Biochemist: What is the starting design, and how does it sit? The target is a Novosphingobium protein containing a regulator of ribonuclease activity B domain.

Target: MALLDENAKFLKEFAEEGLDLTQIRAVEFAHVFAEPADADAFAEAAVSEDASVDILEPEDEGDPWEVAVTYELVPTAEAITAIEEKLETLAEKHNGESDGWGIYDDE

Starting nanobody: QVKLQESGGGLVQPGESLTLSCAVSVRGVIYDYMGWYRQAPGKQREMVASISKDGNTEYLDSVKGRFTVSRDNTKNTVKLQMNSLKPEDTAIYYCNAIKYPGRAWANYWGQGTQVTVSS

Predicted starting complex, target first:
Amino acid sequence: MALLDENAKFLKEFAEEGLDLTQIRAVEFAHVFAEPADADAFAEAAVSEDASVDILEPEDEGDPWEVAVTYELVPTAEAITAIEEKLETLAEKHNGESDGWGIYDDE
Amino acid sequence: QVKLQESGGGLVQPGESLTLSCAVSVRGVIYDYMGWYRQAPGKQREMVASISKDGNTEYLDSVKGRFTVSRDNTKNTVKLQMNSLKPEDTAIYYCNAIKYPGRAWANYWGQGTQVTVSS
């Protein structure tokens, strides 16, 4: 199943469970790295006016470093997929992997 | 619209107990995790207790043995029993629910309820 089709399915499930997808939401894209230097390089490359970037230290030794890139946007399948694909390519360039995405609802 | 509504906060003396409750406005959804976070003035929000849909729990070290989280999947509620309260437990307590249908998640927050333990 292509990323676009999977993301459309996830969004449909969220909408059916009551999430309002017509509003601007914080959407977080997670990425994991074995080495802190790679996480730092990814985070630096991912910085933009449209996104905030957070590096999260592993909780336990041996756990990966996480870099979260958060956009504020209306969560359409097309927008999410475009960002996910862009960030996945960038993460792979720095020896990292995509680790999913999520929507925050705190209104 | 999913709404999480906390209740049960208040002002208590050290050593007393409170029970926080949180209800989710939608029925028929079983969240993968439900739990409680807190935020004291000038501090970052921190996880206090989490409970999975299967009943597995996780606690902040400083509350282990004093706090107990539980959930009722039929009523879509999560509760936090807080015993032996200390002034350092003073914070706004937020209800949280998370749904994971795959590699995506939806993370829902309540508005918070104030807990104040007098010094």

Structural biologist: Numbering each chain sequentially, the binder's CDR3 and adjoining framework pair backbone to backbone with target strand residues W101, I103 and D105. Binder P101, R103, A104 and A106 lie against the target helix carrying F10 and F14. All structures and outcomes here are computed, not measured, with each effect drawn from comparing predicted interfaces.

Biochemist: Do Y100I and N107D together push affinity up or down?

Structural biologist: Up, in the prediction, so this design becomes the baseline. Binder position 100 makes no steady contact before or after. D107, like the asparagine, hydrogen-bonds through its backbone to target I103 and D105 and rests against target Y104. These contacts don't explain the gain, and neither mutation can be credited alone.

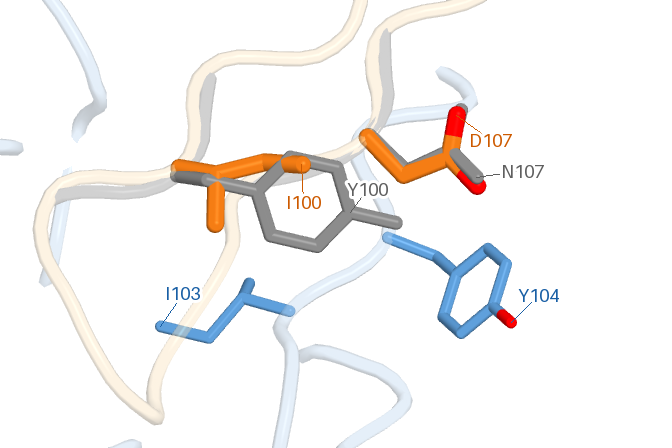
Y100I and N107D with target I103 and Y104, showing old side chains in gray, new ones in orange and target residues in blue. The close-ups each come from a single predicted structure, whose polar contacts are dashed; the description keeps to bonds found in a majority of the models.

Biochemist: Does V29R reduce the binder's hold?

Structural biologist: Yes, the predicted hold is reduced. Either CDR1 residue touches target E17, but arginine forms no salt bridge with it. Contacts also shift along the strand, where binder D107 loses its backbone pairing with target D105. Valine stays.

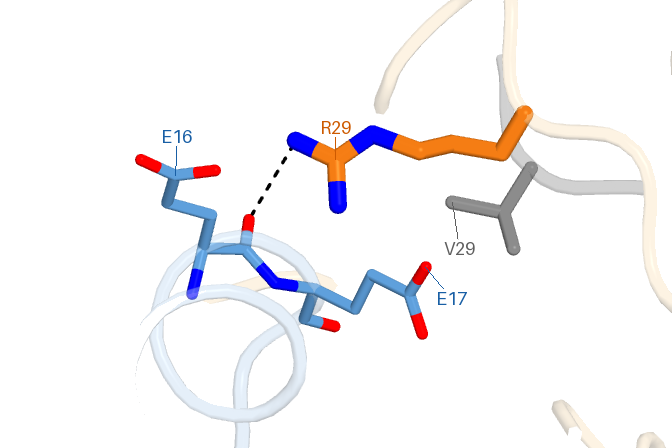
V29R beside target E16 and E17.

Biochemist: Is G102L worth making?

Structural biologist: Probably not; binding is predicted to fall. Leucine lies against target F10, which glycine only grazes. The extra contact doesn't account for a loss, though the loop may need glycine's backbone freedom.

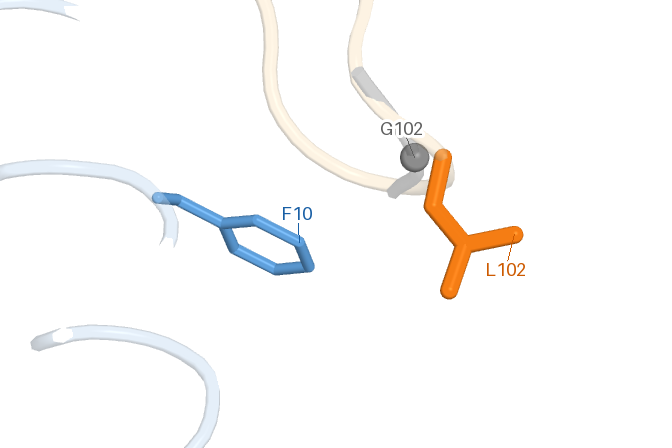
G102L beside target F10.

Biochemist: How would you classify A106I: stronger, weaker or no change?

Structural biologist: Essentially no predicted change. Isoleucine keeps alanine's contact with target F14 and also reaches target L19 and I103. The added hydrophobic contact brings no evident benefit, so the baseline keeps alanine.

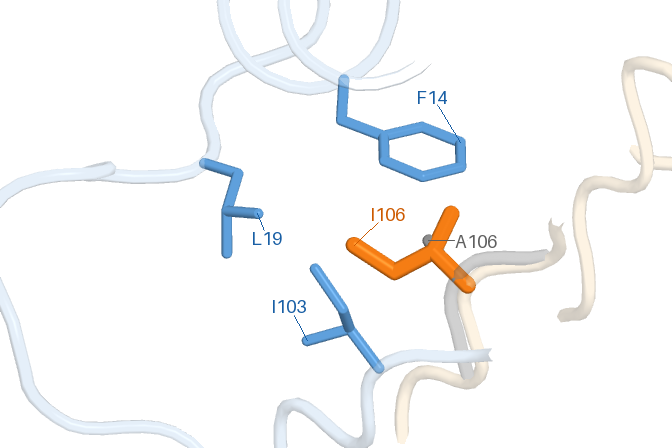
A106I among target F14, L19 and I103.

Biochemist: Is R103L at least as good as the baseline?

Structural biologist: No, it is predicted to fall far short. Arginine forms salt bridges with target E6 and E84, hydrogen-bonds to target N7, and lies against target F10 and G100. Leucine's side chain cannot supply those polar interactions, which may be why this design has no reliable placement.

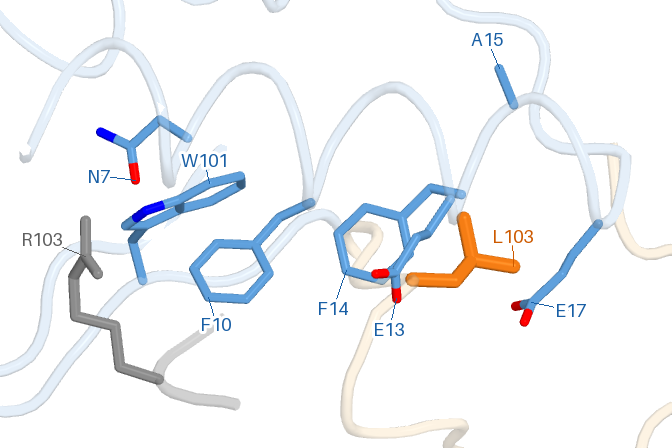
R103L laid onto the baseline's pose, near target N7, F10, F14 and W101.

Biochemist: Is D107E predicted to improve on the baseline?

Structural biologist: Yes, by a large margin, and it is carried forward. Glutamate keeps the same backbone bonds to target I103 and D105 and the contact with target Y104. Its extra methylene might fit that ring better, but the contacts themselves show no reason for the gain.

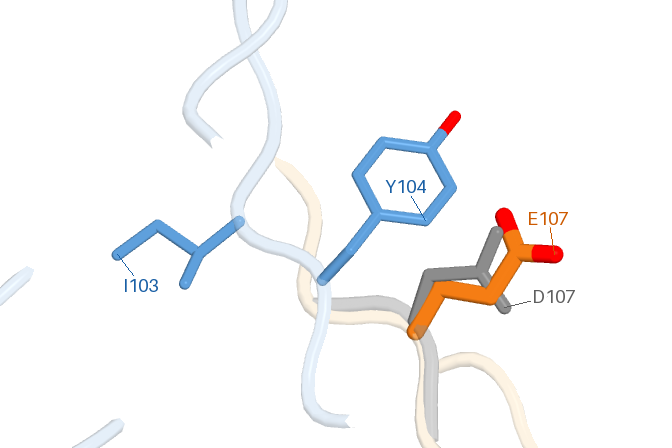
D107E beside target I103 and Y104.

Biochemist: Which way does R103S move affinity?

Structural biologist: Down, as modelled. Serine retains the backbone bond to target W101 but gives up all of arginine's other contacts, including both salt bridges. That suggests the long, positive side chain matters beyond the backbone pairing.

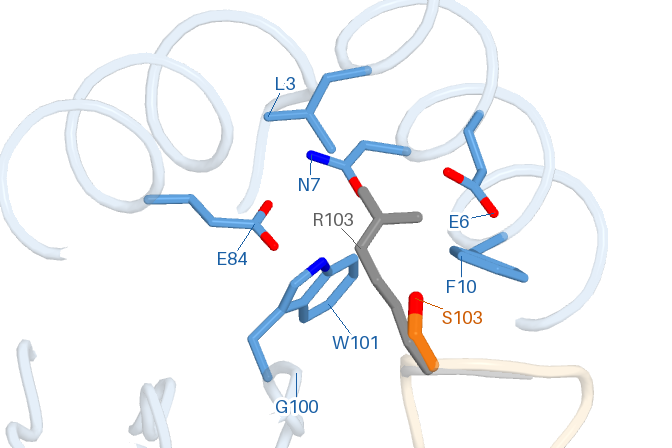
R103S with target E6, N7, F10, E84 and W101.

Biochemist: Does A106Y loosen the hold on the target?

Structural biologist: Yes, the predicted hold is much weaker. Tyrosine keeps target F14 and adds target I103, but binder Q1 and V2 lose their backbone bonds to target G18, and binder K99 no longer lies against target E17. The ring may wedge neighbouring parts of the interface apart.

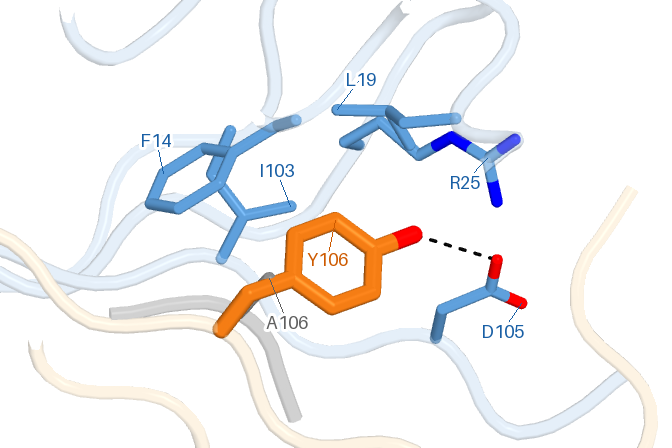
A106Y among target F14, L19, I103 and D105.

Biochemist: What about A106L, is that worthwhile?

Structural biologist: Probably not; a large fall in binding is predicted. Leucine reaches target F14, L19 and I103, as isoleucine does, yet the same two bonds to target G18 disappear and binder Y108 leaves target L19. Since isoleucine is tolerated on the earlier baseline, shape may matter as well as size.

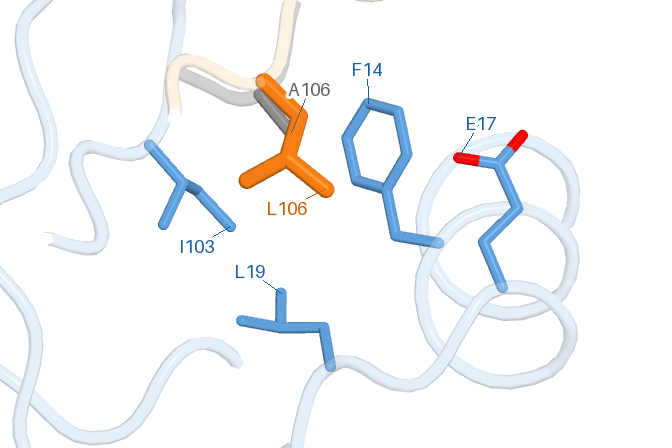
A106L among target F14, E17, L19 and I103.

Biochemist: Where does R103M with A104I belong: stronger, weaker or unchanged?

Structural biologist: Much weaker, by prediction. In the baseline, arginine supplies its salt bridges while alanine nestles against target F10, F14 and W101. This design has no dependable pose, so its contacts are unknown. Lost charge, added bulk or both could be responsible.

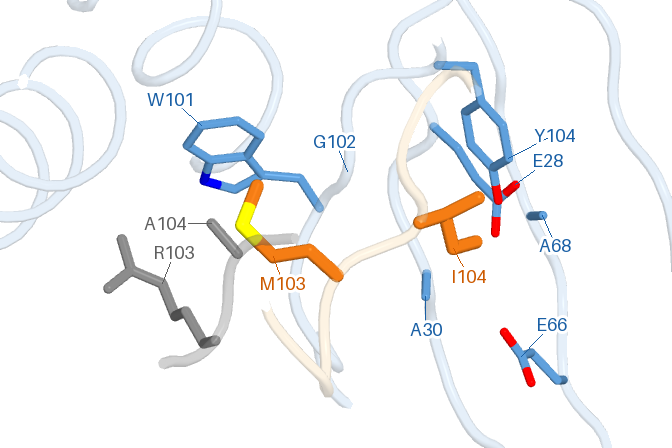
R103M and A104I laid onto the baseline's pose, near target E28, A30, W101 and Y104.

Biochemist: I want to match the baseline at least. Does Y108W clear that bar?

Structural biologist: No, its predicted binding falls short. Tryptophan keeps tyrosine's contacts with target L19 and D105 and adds target E17, while binder E107 gains a hydrogen bond to target Y104. Those additions leave the decline unexplained.

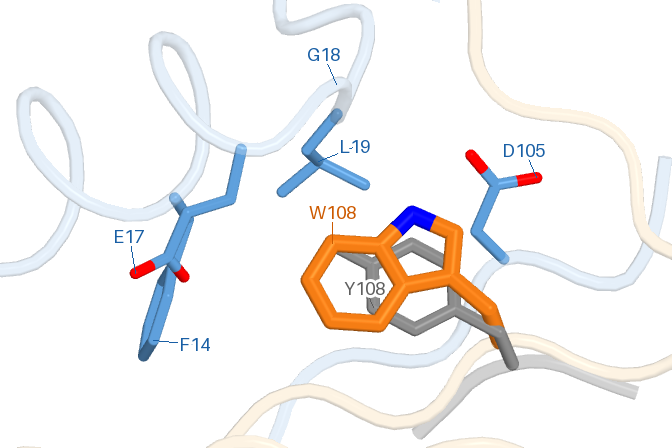
Y108W beside target E17, L19 and D105.

Biochemist: Is A106I with Y108S an improvement?

Structural biologist: No, it is a large predicted step backward. Isoleucine touches target F14, L19 and D105, but serine loses target L19 and only brushes target D105. Backbone bonds to target G18 and D105 also go, as does binder K99's salt bridge to target E17. A106I alone is neutral on the earlier baseline, so I suspect the missing ring, though this design doesn't isolate it.

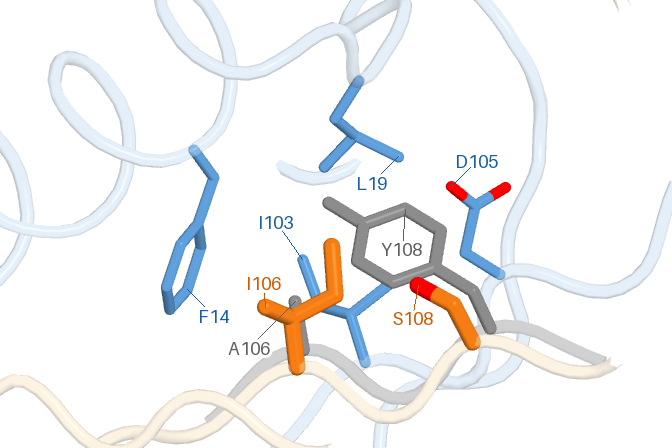
A106I and Y108S with target F14, L19, I103 and D105.

Biochemist: Does P101Q raise or lower affinity?

Structural biologist: It raises predicted affinity and joins the baseline. Glutamine preserves proline's contacts with target F10, E13 and F14 and adds a hydrogen bond to target E17. Its amide can donate to that carboxylate, as proline cannot, which plausibly explains the gain.

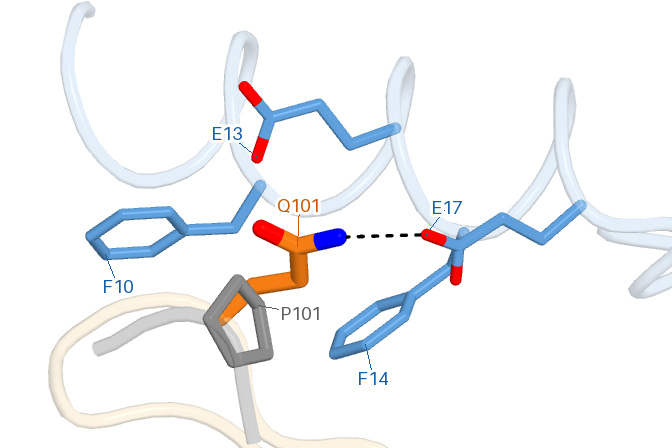
P101Q beside target F10, E13, F14 and E17.

Biochemist: Do W105I and A106F together weaken the hold?

Structural biologist: Yes, the computed hold drops sharply. Tryptophan normally spreads across target E28, G100, W101 and G102, while alanine meets target F14. The new design cannot be placed with confidence; losing one ring and crowding in another could each contribute.

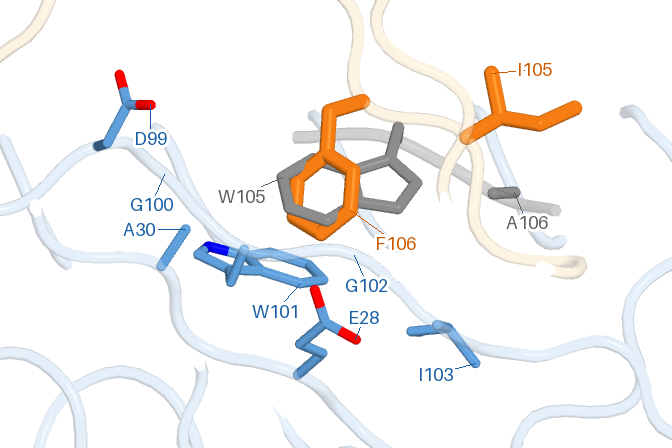
W105I and A106F with target E28, G100, W101, G102 and I103.

Biochemist: Is R103L with Y108L worth considering?

Structural biologist: Probably not; binding is expected to fall. L103 retains only the backbone bond to target W101, and L108 keeps target D105 but loses target L19. Binder Q1 shifts from target G18 to D20 and R25. Either mutation could hurt. The drop is milder than for R103L alone, but the baseline differs, so that doesn't show a rescue by Y108L.

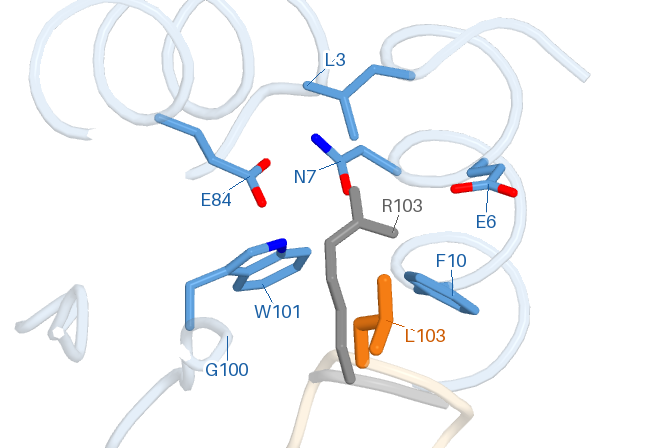
R103L with target E6, N7, F10, E84 and W101.

Biochemist: Stronger, weaker or no change for W105I with Y108R?

Structural biologist: Far weaker in the prediction. Isoleucine keeps the backbone bonds to target W101 and I103 but none of tryptophan's packing. Arginine touches target L19 without pairing with target D105, and binder W109 loses target D105 and D106. Both ends of the paired strand seem to suffer, though the mutations' effects can't be separated.

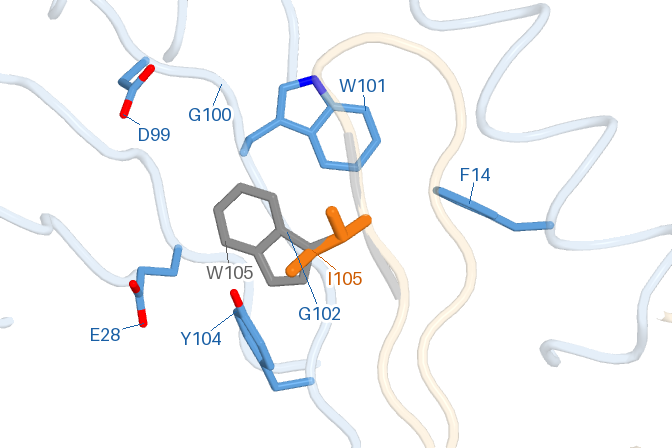
W105I with target E28, G100, W101 and G102.

Biochemist: Does A104F at least match the baseline?

Structural biologist: No, modelled binding falls far below it. Phenylalanine adds target E6 and G100 to alanine's contacts, but binder R103 loses target N7 and F10, and binder Q1 loses its bond to target G18. The ring probably crowds a space suited to a methyl group.

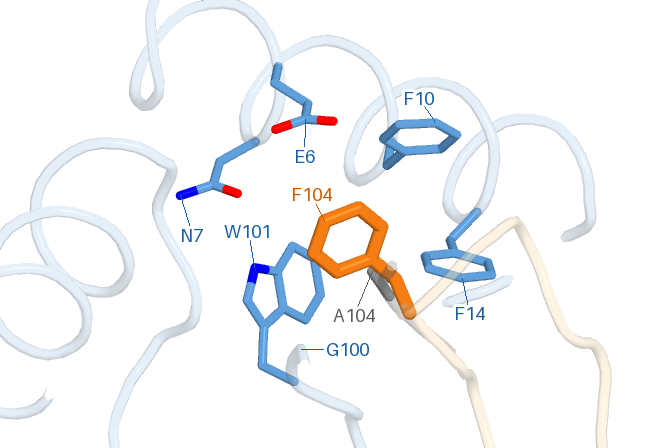
A104F among target E6, N7, F10, F14 and W101.

Biochemist: Would W105V be an improvement on the baseline?

Structural biologist: No, a predicted step backward. Valine preserves the backbone bonds to target W101 and I103 but loses the packing across target E28 and G100 through G102. Glycines leave a strand's face exposed, and valine is probably too small to cover it.

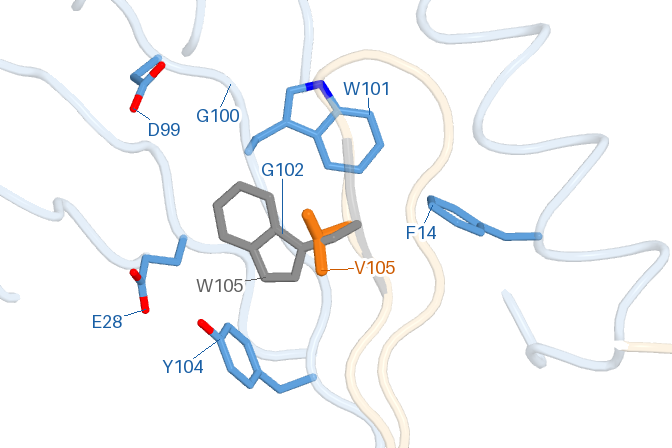
W105V with target E28, G100, W101 and G102.

Biochemist: Which design comes out best overall?

Structural biologist: The one carrying Y100I, P101Q and N107E. It is predicted to bind far better than the start, with a confidently modelled interface.

Its sequence: QVKLQESGGGLVQPGESLTLSCAVSVRGVIYDYMGWYRQAPGKQREMVASISKDGNTEYLDSVKGRFTVSRDNTKNTVKLQMNSLKPEDTAIYYCNAIKIQGRAWAEYWGQGTQVTVSS

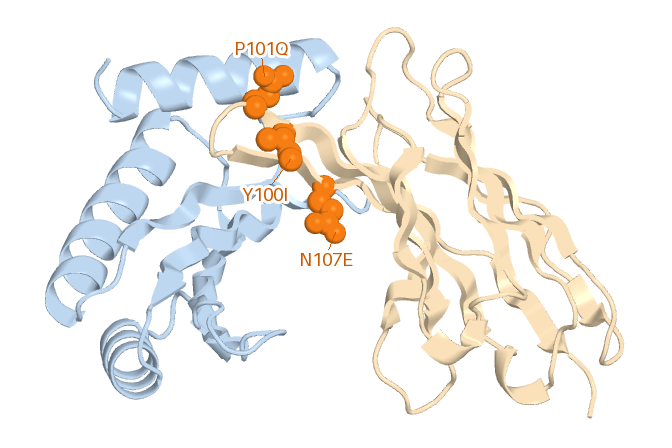
The final complex, with the target pale blue, the binder pale orange and side chains that differ from the start as orange spheres.

Biochemist: So what does this target want from a binder?

Structural biologist: The predictions favor backbone pairing with target W101, I103 and D105, with the binder's N-terminus held against target G18. On the binder, they favor arginine at 103 for the acidic helix residues, tryptophan at 105 over the strand's glycines, and tyrosine at 108 against target L19. Glutamine at 101 offers a hydrogen bond to target E17, and glutamate outperforms aspartate at 107, for reasons the contacts leave open.

They also favor keeping binder V29, G102, A104 and A106, although isoleucine is tolerated at 106 on one baseline. They argue against stripping the charge from 103, shrinking 105, or putting an aromatic ring at 104 or 106 or leucine at 106. Bulk at those two alanines can add local contacts while costing others across the interface.